# Substitutions in a minibinder against a SnoaL-like domain-containing protein

The target was a SnoaL-like domain-containing protein.

Target sequence: MTTRTSDARAVLERYLDALTEGRLDAIADSFTEDATWCLHGDLPLSGIRWGREDIMSFLVGAGSLYEPGTQQFDFGTLIAEGDTAVLEWRVRGIASATGLPYDNEYCGIFEIVDGRISAVREYLDSLHASEVLFTPERV

Starting binder: MGPNFSDKSIKEFAMSELKKAIASAKPEKAELGRRALAEAERQSDLLPGREFYPLVVGFIKALKA

Modelled complex:
Amino acid sequence: MTTRTSDARAVLERYLDALTEGRLDAIADSFTEDATWCLHGDLPLSGIRWGREDIMSFLVGAGSLYEPGTQQFDFGTLIAEGDTAVLEWRVRGIASATGLPYDNEYCGIFEIVDGRISAVREYLDSLHASEVLFTPERV
Amino acid sequence: MGPNFSDKSIKEFAMSELKKAIASAKPEKAELGRRALAEAERQSDLLPGREFYPLVVGFIKALKA
């Protein structure tokens, strides 16, 4: 068995570069037309996005969860084998809903078909997200 | 790392995607396409990009239905 840098790693790295640079057309092009993105758990935004357009709407809309200019992403471990990549990342910011600091660690599994992302399964600390991002400040 | 998606870039992307959908839509969707474009142009000045894009996605889906 011959092991080499997989197309999945290159696809993921290109996607992450596009995200960092805010190139929306390049981000959209990173997905197959019928791609899925599942946010696991029981959060308001948990569930499956079906298709590139819904994925882009999901990604574009996520910024409203944070006070402008406070969001910070840090990409961590990236493991790729075959047509699968796993990425860990950290998101920090000030939550718009509560005004509280948000600091969460995520893991995503990315499946690659024909050089594009065809499925994403996203995991995070749902308790922290529920309490900080999605529970309005009472006072 | 701050926000990567400026309001302007979101709106430009949304309009580009809508125009592509209109151009490839079936002939019976032509009136829907004209109304969708007019409404998107009206709402572009009224909504922040993060609200504008889902509106446009709704139009795109209707054009493809």
């Amino acid at each position: 068995m011959t092991t080499r840098t997989s197309d999945a790693r290159a696809v993921l790295e290109r996607y992450l570069d596009a995200l960092t640079e805010g190139r929306l057309d390049a981000i959209a092009d990173s997905f197959t037309e019928d791609a899925t993105w599942c946010l696991h758990g029981d959060l308001p935004l948990s569930g499956i996005r079906w298709g590139r357009e819904d994925i882009m709407s999901f990604l574009v809309g996520a910024g409203s969860l944070y006070e402008p200019g406070t969001q910070q992403f840090d990409f961590g471990t990236l493991i790729a084998e075959g047509d699968t990549a796993v990425l860990e990342w950290r998101v920090r910011g000030i939550a718009s809903a509560t005004g509280l600091p948000y600091d969460n660690e995520y893991c995503g599994i990315f499946e690659i078909v024909d050089g594009r992302i065809s499925a994403v399964r996203e995991y995070l600390d749902s308790l922290h997200a529920s309490e900080v991002l999605f529970t309005p400040e009472r006072v | 790392m701050g926000p990567n998606f400026s309001d302007k870039s979101i709106k430009e992307f949304a309009m580009s995607e809508l125009k592509k959908a209109i151009a490839s839509a079936k002939p019976e969707k032509a009136e829907l396409g004209r109304r969708a474009l007019a409404e998107a142009e009206r709402q572009s000045d009224l909504l922040p990009g993060r609200e504008f894009y889902p509106l446009v996605v709704g139009f795109i889906k209707a054009l493809k239905a």

All structures and binding changes here came from computational predictions, and none was measured.

## Phe13 to Tyr

Per the model, changing binder Phe13 to Tyr probably did not alter affinity. Either ring at this first-helix position lay against target Leu24, Asp25, Ala28 and Met56, and the added hydroxyl found no hydrogen-bond partner there. The starting design remained the parent sequence.

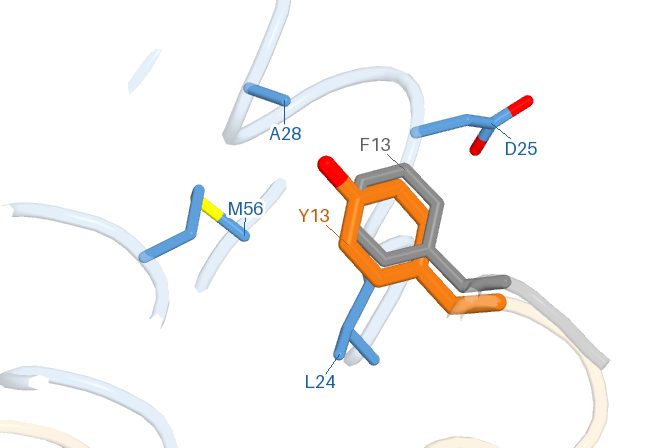
Phe13 to Tyr, with the old side chain gray, the new one orange, and target Leu24, Asp25, Ala28 and Met56 blue. The close-ups each come from a single predicted structure, whose polar contacts are dashed; some don't hold up in repeat predictions, and the text doesn't count them.

## Pro54 to Phe

Binder Pro54 to Phe was predicted to be strongly affinity-enhancing. In the third helix, proline had only grazed target Ser57, whereas phenylalanine covered Ser57 and Gly61. Glycine leaves a helix surface exposed, which plausibly suited a flat ring. Binder Tyr53 also gained a hydrogen bond to the target's Ser57 backbone, while losing contact with Met56. Phe54 was carried forward.

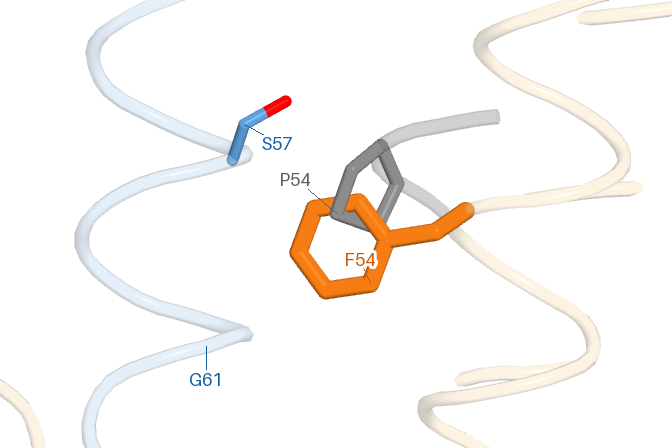
Pro54 to Phe beside target Ser57 and Gly61.

## Asn4 to His

With binder Asn4 changed to His, predicted binding diminished. This residue in the N-terminal loop lost its backbone hydrogen bond to target Gln71, perhaps because the bulkier ring shifted the main chain. Asn4 stayed.

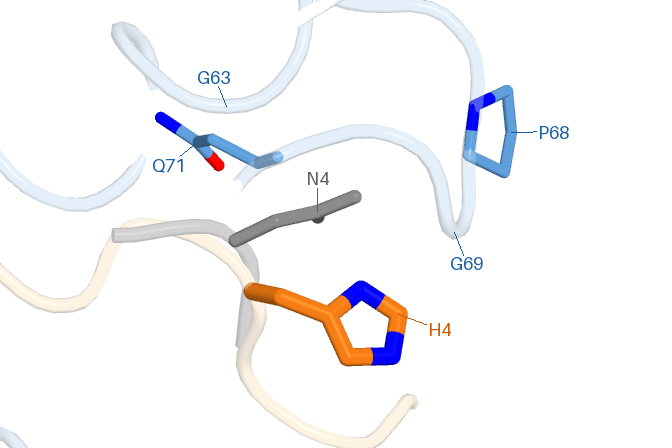
Asn4 to His near target Gly69 and Gln71.

## Asn4 to Asp

Versus the parent sequence, the Asn4 to Asp variant was modelled as an equally good binder. Aspartate kept the backbone bond to target Gln71 and added a hydrogen bond to the Gly69 backbone. That brought no evident benefit, and the substitution was left out.

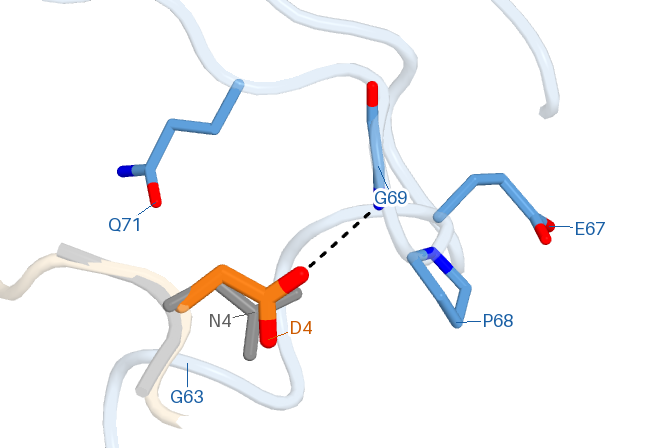
Asn4 to Asp near target Glu67, Gly69 and Gln71.

## Ile10 to Asp

Predicted binding after binder Ile10 to Asp was far worse than that of the parent sequence. Isoleucine had reached from the first helix to target Val60, and the variant could not be placed reliably. Burying a carboxylate against a hydrophobic surface was the likely problem, so Ile10 stayed.

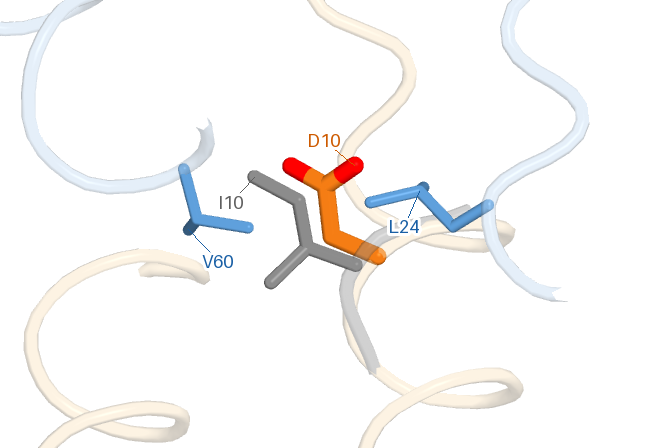
Ile10 to Asp, overlaid on the earlier design's pose, with target Leu24 and Val60.

## Pro3 to Phe and Val57 to Ala

The variant combining binder Pro3 to Phe and Val57 to Ala showed no predicted gain or loss. Phe3 kept the loop's contact with target Phe73, reached Leu19 and formed a main-chain hydrogen bond with Leu59. Binder Ala57, in the third helix, gave up a marginal contact with target Ser57. The separate effects were unresolved, and neither substitution was kept.

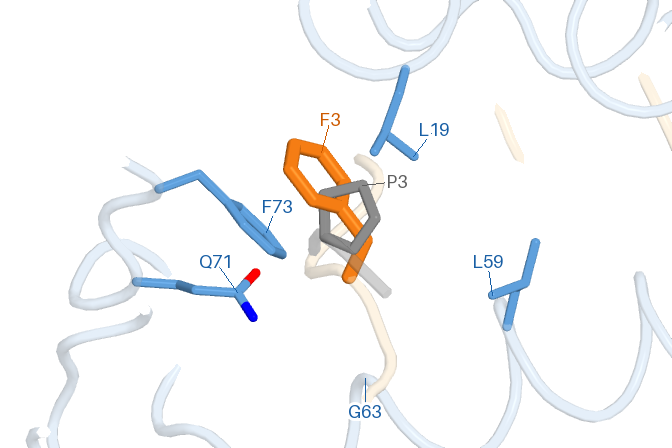
Pro3 to Phe among target Leu19, Leu59 and Phe73.

## Ile10 to Leu and Phe13 to Tyr

Per the model, binder Ile10 to Leu with Phe13 to Tyr probably boosted affinity. Both positions retained their target partners. Nearby, binder Phe54 gained contact with target Val60, and binder Arg50 traded its packing against that valine for a hydrogen bond to its backbone.

Tyr13 had been neutral earlier, which hinted that leucine's different branching improved the fit, but Leu10 was never introduced alone. Both substitutions were carried forward.

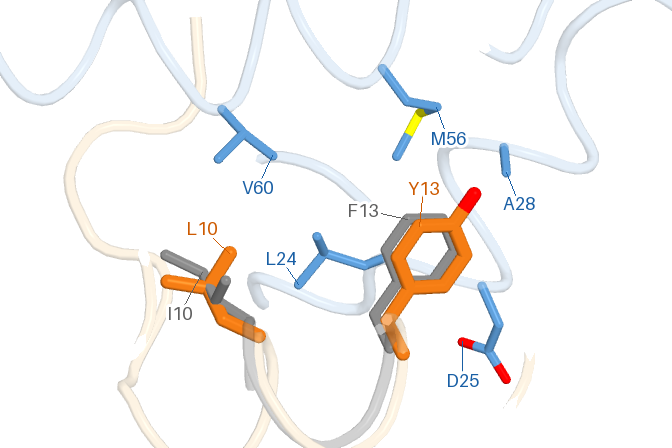
Ile10 to Leu and Phe13 to Tyr with target Leu24, Met56 and Val60.

## Asn4 to Asp, revisited

Binder Asn4 to Asp was again computed to be affinity-neutral. Asparagine now only brushed target Gln71, and aspartate restored the backbone hydrogen bond. Binder Met1 also reached target Phe58 and Ala62, yet these additions did not translate into a gain. Asn4 remained.

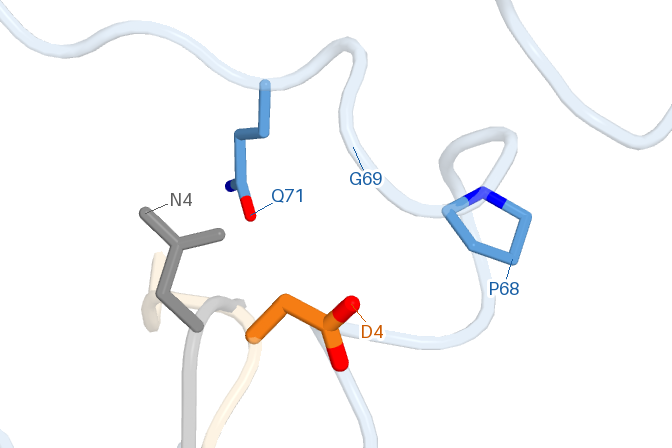
Asn4 to Asp beside target Pro68, Gly69 and Gln71.

## Tyr53 to Ile

With binder Tyr53 changed to Ile, predicted binding fell sharply. This third-helix tyrosine had rested on target Ser57 and Val60, hydrogen-bonding to both the side chain and backbone of the serine. Isoleucine's side chain could supply neither bond, which may explain why no reliable binding geometry emerged. Tyr53 stayed.

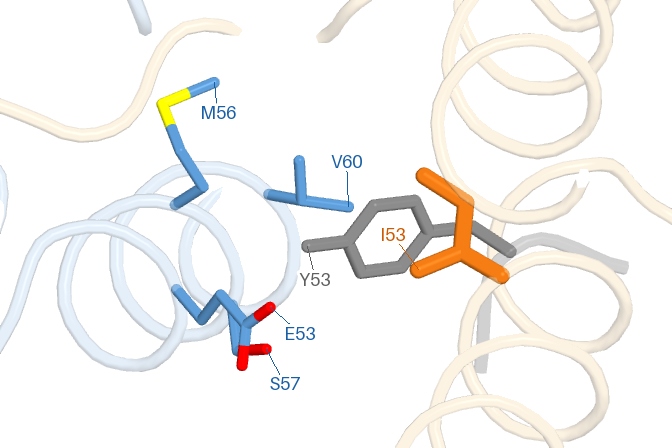
Tyr53 to Ile facing target Met56, Ser57 and Val60.

## Pro3 to Val

Versus the parent sequence, the Pro3 to Val variant was predicted to be the stronger binder, and it was carried forward. Valine gave up contact with target Phe73 but formed a main-chain hydrogen bond with Leu59. The binder's Met1 backbone also bonded to target Tyr66 and Tyr106, and binder Asn4 to the target's Gly63 backbone.

Replacing proline frees a backbone NH, which probably helped seat the loop. However, Phe3 had made the same Leu59 bond without a net gain, so side-chain size or the different background, including Ala57, may also have mattered.

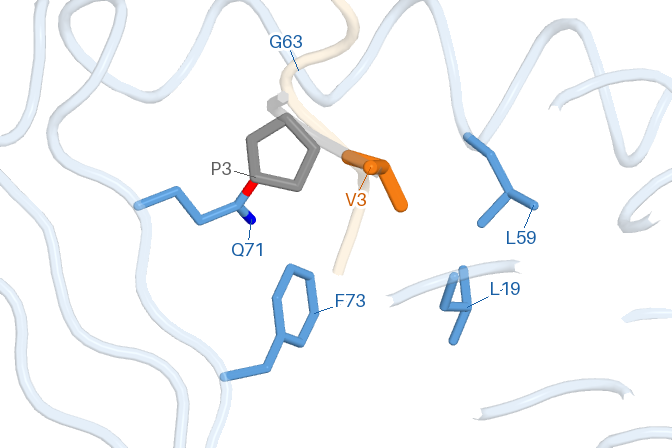
Pro3 to Val among target Leu59, Gly63 and Phe73.

## Tyr53 to Trp

Modelled binding after binder Tyr53 to Trp was far worse than that of the parent sequence. Tryptophan reached target Met56 and still hydrogen-bonded to Ser57, but lost the bond to that serine's backbone. Binder Phe54 also came away from target Val60. The larger ring apparently could not reproduce tyrosine's geometry, and it was rejected.

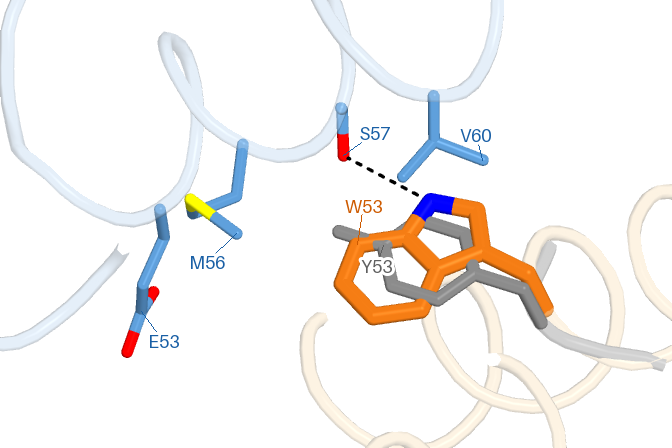
Tyr53 to Trp facing target Met56, Ser57 and Val60.

## Phe5 to His

The binder's Phe5 to His variant was dropped, with much weaker predicted binding. Phenylalanine had extended from the loop across target Gly22, Leu24, Ile27 and Val60, while histidine retained only Leu24. Backbone hydrogen bonds from binder Met1 and Gly2 were disrupted too, suggesting that a smaller, more polar ring anchored the loop poorly.

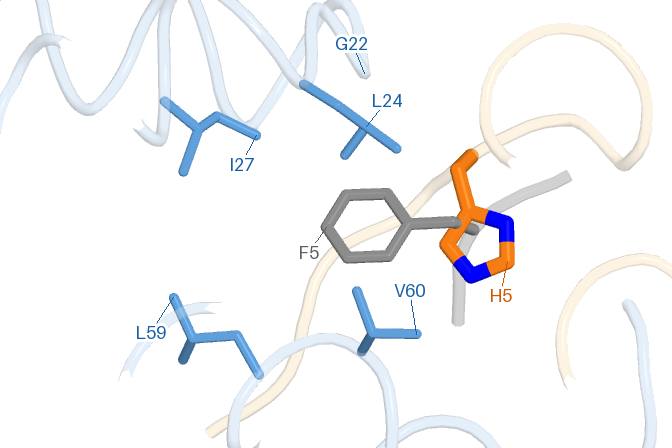
Phe5 to His among target Gly22, Leu24, Ile27 and Val60.

## Leu10 to Tyr and Ile60 to Lys

Per the model, binder Leu10 to Tyr with Ile60 to Lys probably lowered affinity greatly. Tyr10 added contact with target Leu24, and Lys60 in the third helix formed a salt bridge with target Glu53. However, binder Phe5 lost target Val60. Crowding by tyrosine was one possible cause, although neither substitution was isolated. Both were discarded.

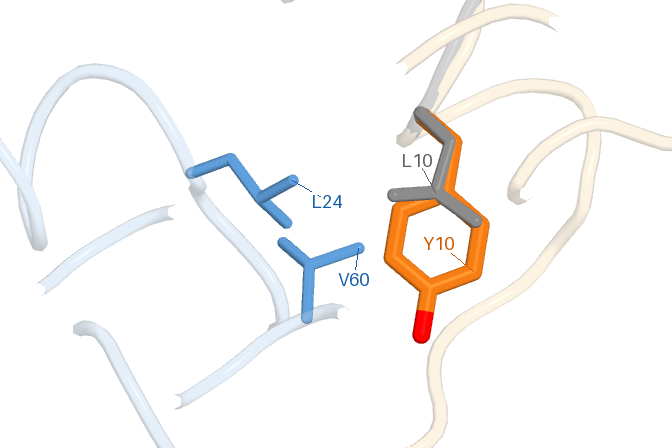
Leu10 to Tyr beside target Leu24 and Val60.

## Phe54 to Thr

Binder Phe54 to Thr was predicted to be strongly affinity-reducing. The ring had covered target Ser57, Val60 and Gly61, whereas threonine made no lasting contact, presumably being too short to span the gap. Phe54 stayed.

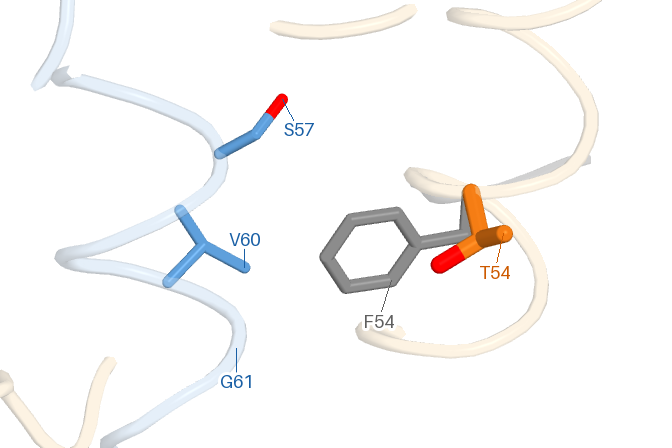
Phe54 to Thr opposite target Ser57, Val60 and Gly61.

## Tyr13 to Trp and Phe54 to Gly

With binder Tyr13 to Trp and Phe54 to Gly, computed binding was greatly diminished. Trp13 lost target Ala28, and Gly54 had no stable target partner. Given the threonine result, removing the Phe54 ring could have been enough, but tryptophan's share was unknown. Neither was kept.

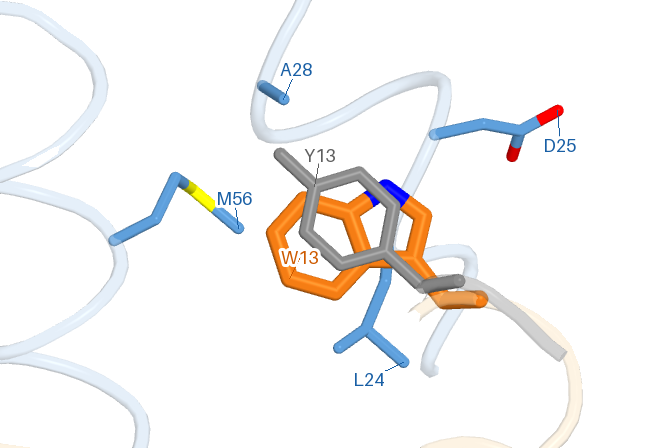
Tyr13 to Trp beside target Leu24, Asp25, Ala28 and Met56.

## Tyr53 to Leu

Versus the parent sequence, the Tyr53 to Leu variant was modelled as a far weaker binder and was set aside. Leucine touched target Val60 but lost the packing and hydrogen bonds at Ser57, and binder Phe54 slipped off Val60. Hydrophobic bulk alone seemed insufficient here.

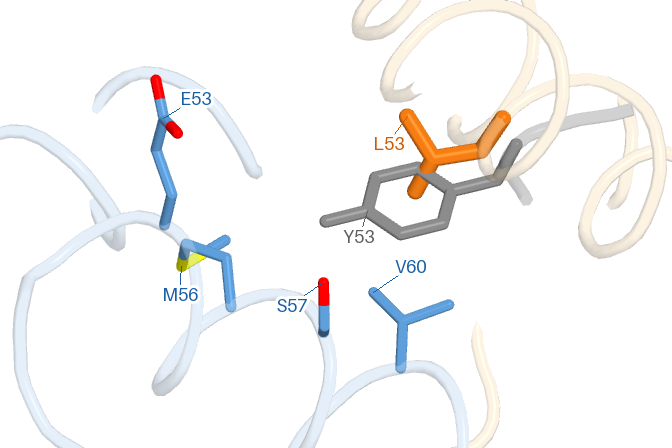
Tyr53 to Leu facing target Ser57 and Val60.

## Leu10 to Ala

Predicted binding after binder Leu10 to Ala was worse than that of the parent sequence. Alanine no longer reached target Val60 and only skimmed Leu24, probably leaving the hydrophobic patch underfilled. Leu10 was retained.

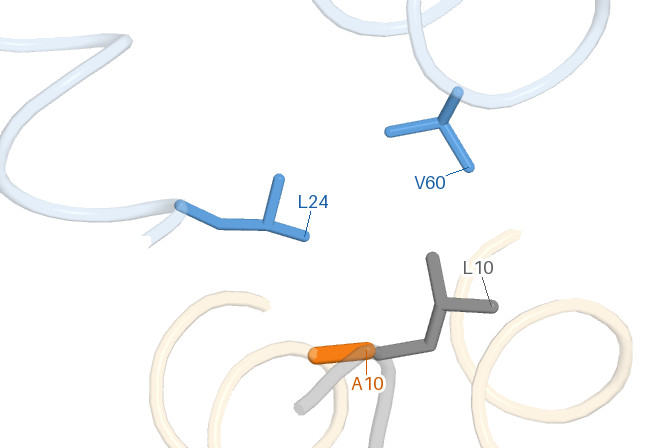
Leu10 to Ala beside target Leu24 and Val60.

## Phe5 to Tyr and Arg50 to Lys

The variant pairing binder Phe5 to Tyr with Arg50 to Lys was dropped, with far weaker predicted binding. Tyr5 hydrogen-bonded to the target's Val60 backbone but lost Gly22 and Ile27. Binder Lys50, in the third helix, kept target Ser64 but lost Val60. The hydroxyl may have pulled the ring from its seat, though either substitution could have contributed.

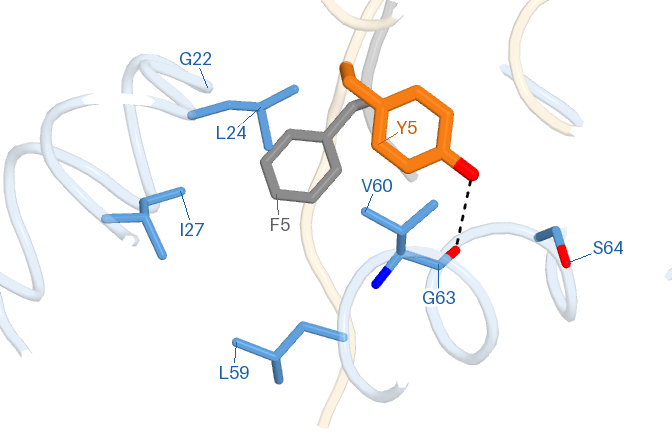
Phe5 to Tyr among target Gly22, Leu24, Ile27 and Val60.

## Met1 to Ile

Per the model, binder Met1 to Ile probably left affinity unchanged. Isoleucine retained contact with target Leu65 and Phe134 and added Leu39, Phe58, Tyr106 and Leu124. Backbone hydrogen bonds to target Tyr66, Tyr106 and Glu122 persisted, and perhaps mattered more at this terminus than extra packing. Met1 stayed.

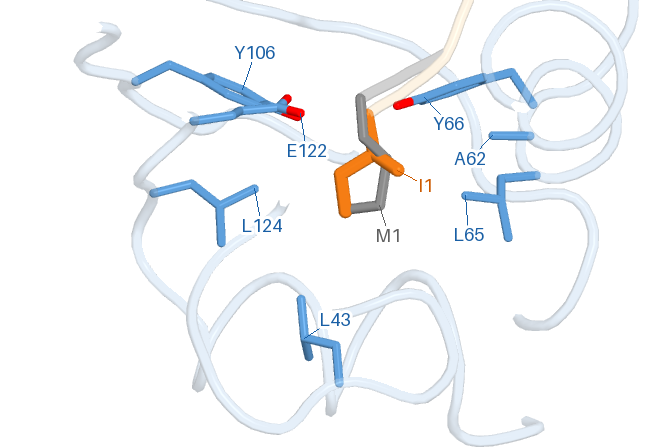
Met1 to Ile among target Leu65, Tyr66, Tyr106 and Leu124.

## The final design and the target's preferences

The best design combined Pro3 to Val, Ile10 to Leu, Phe13 to Tyr and Pro54 to Phe, and was predicted to bind far better than the start.

Final binder: MGVNFSDKSLKEYAMSELKKAIASAKPEKAELGRRALAEAERQSDLLPGREFYFLVVGFIKALKA

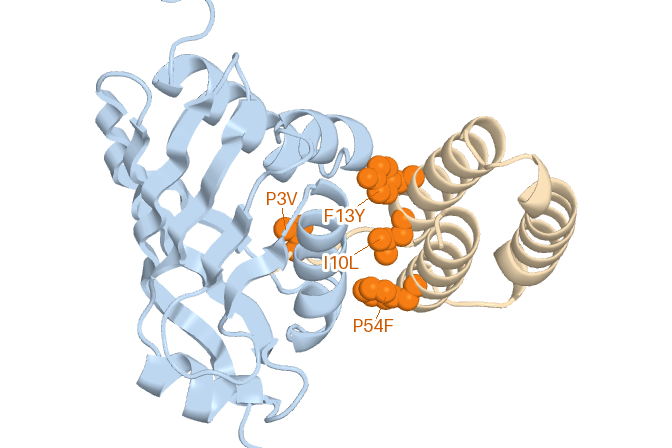
The final complex, with the target pale blue, the binder pale orange and the substituted side chains as orange spheres.

The predictions favored a closely fitted hydrophobic cluster around target Val60. On the binder, that meant phenylalanine at position 5, a medium aliphatic side chain such as leucine at 10, and phenylalanine at 54 over target Gly61. Binder position 53 favored tyrosine, hydrogen-bonded to target Ser57, while 13 accepted Phe or Tyr.

The binder's N-terminal loop attached largely through backbone hydrogen bonds, with valine preferred over proline at position 3. It tolerated Met or Ile at 1 and Asn or Asp at 4.

The predictions argued against histidine at binder positions 4 and 5, aspartate or alanine at 10, small residues at 54, and aliphatic residues or tryptophan at 53. Added contacts often brought no benefit, so the safer course was to preserve the fit around target Ser57 and Val60.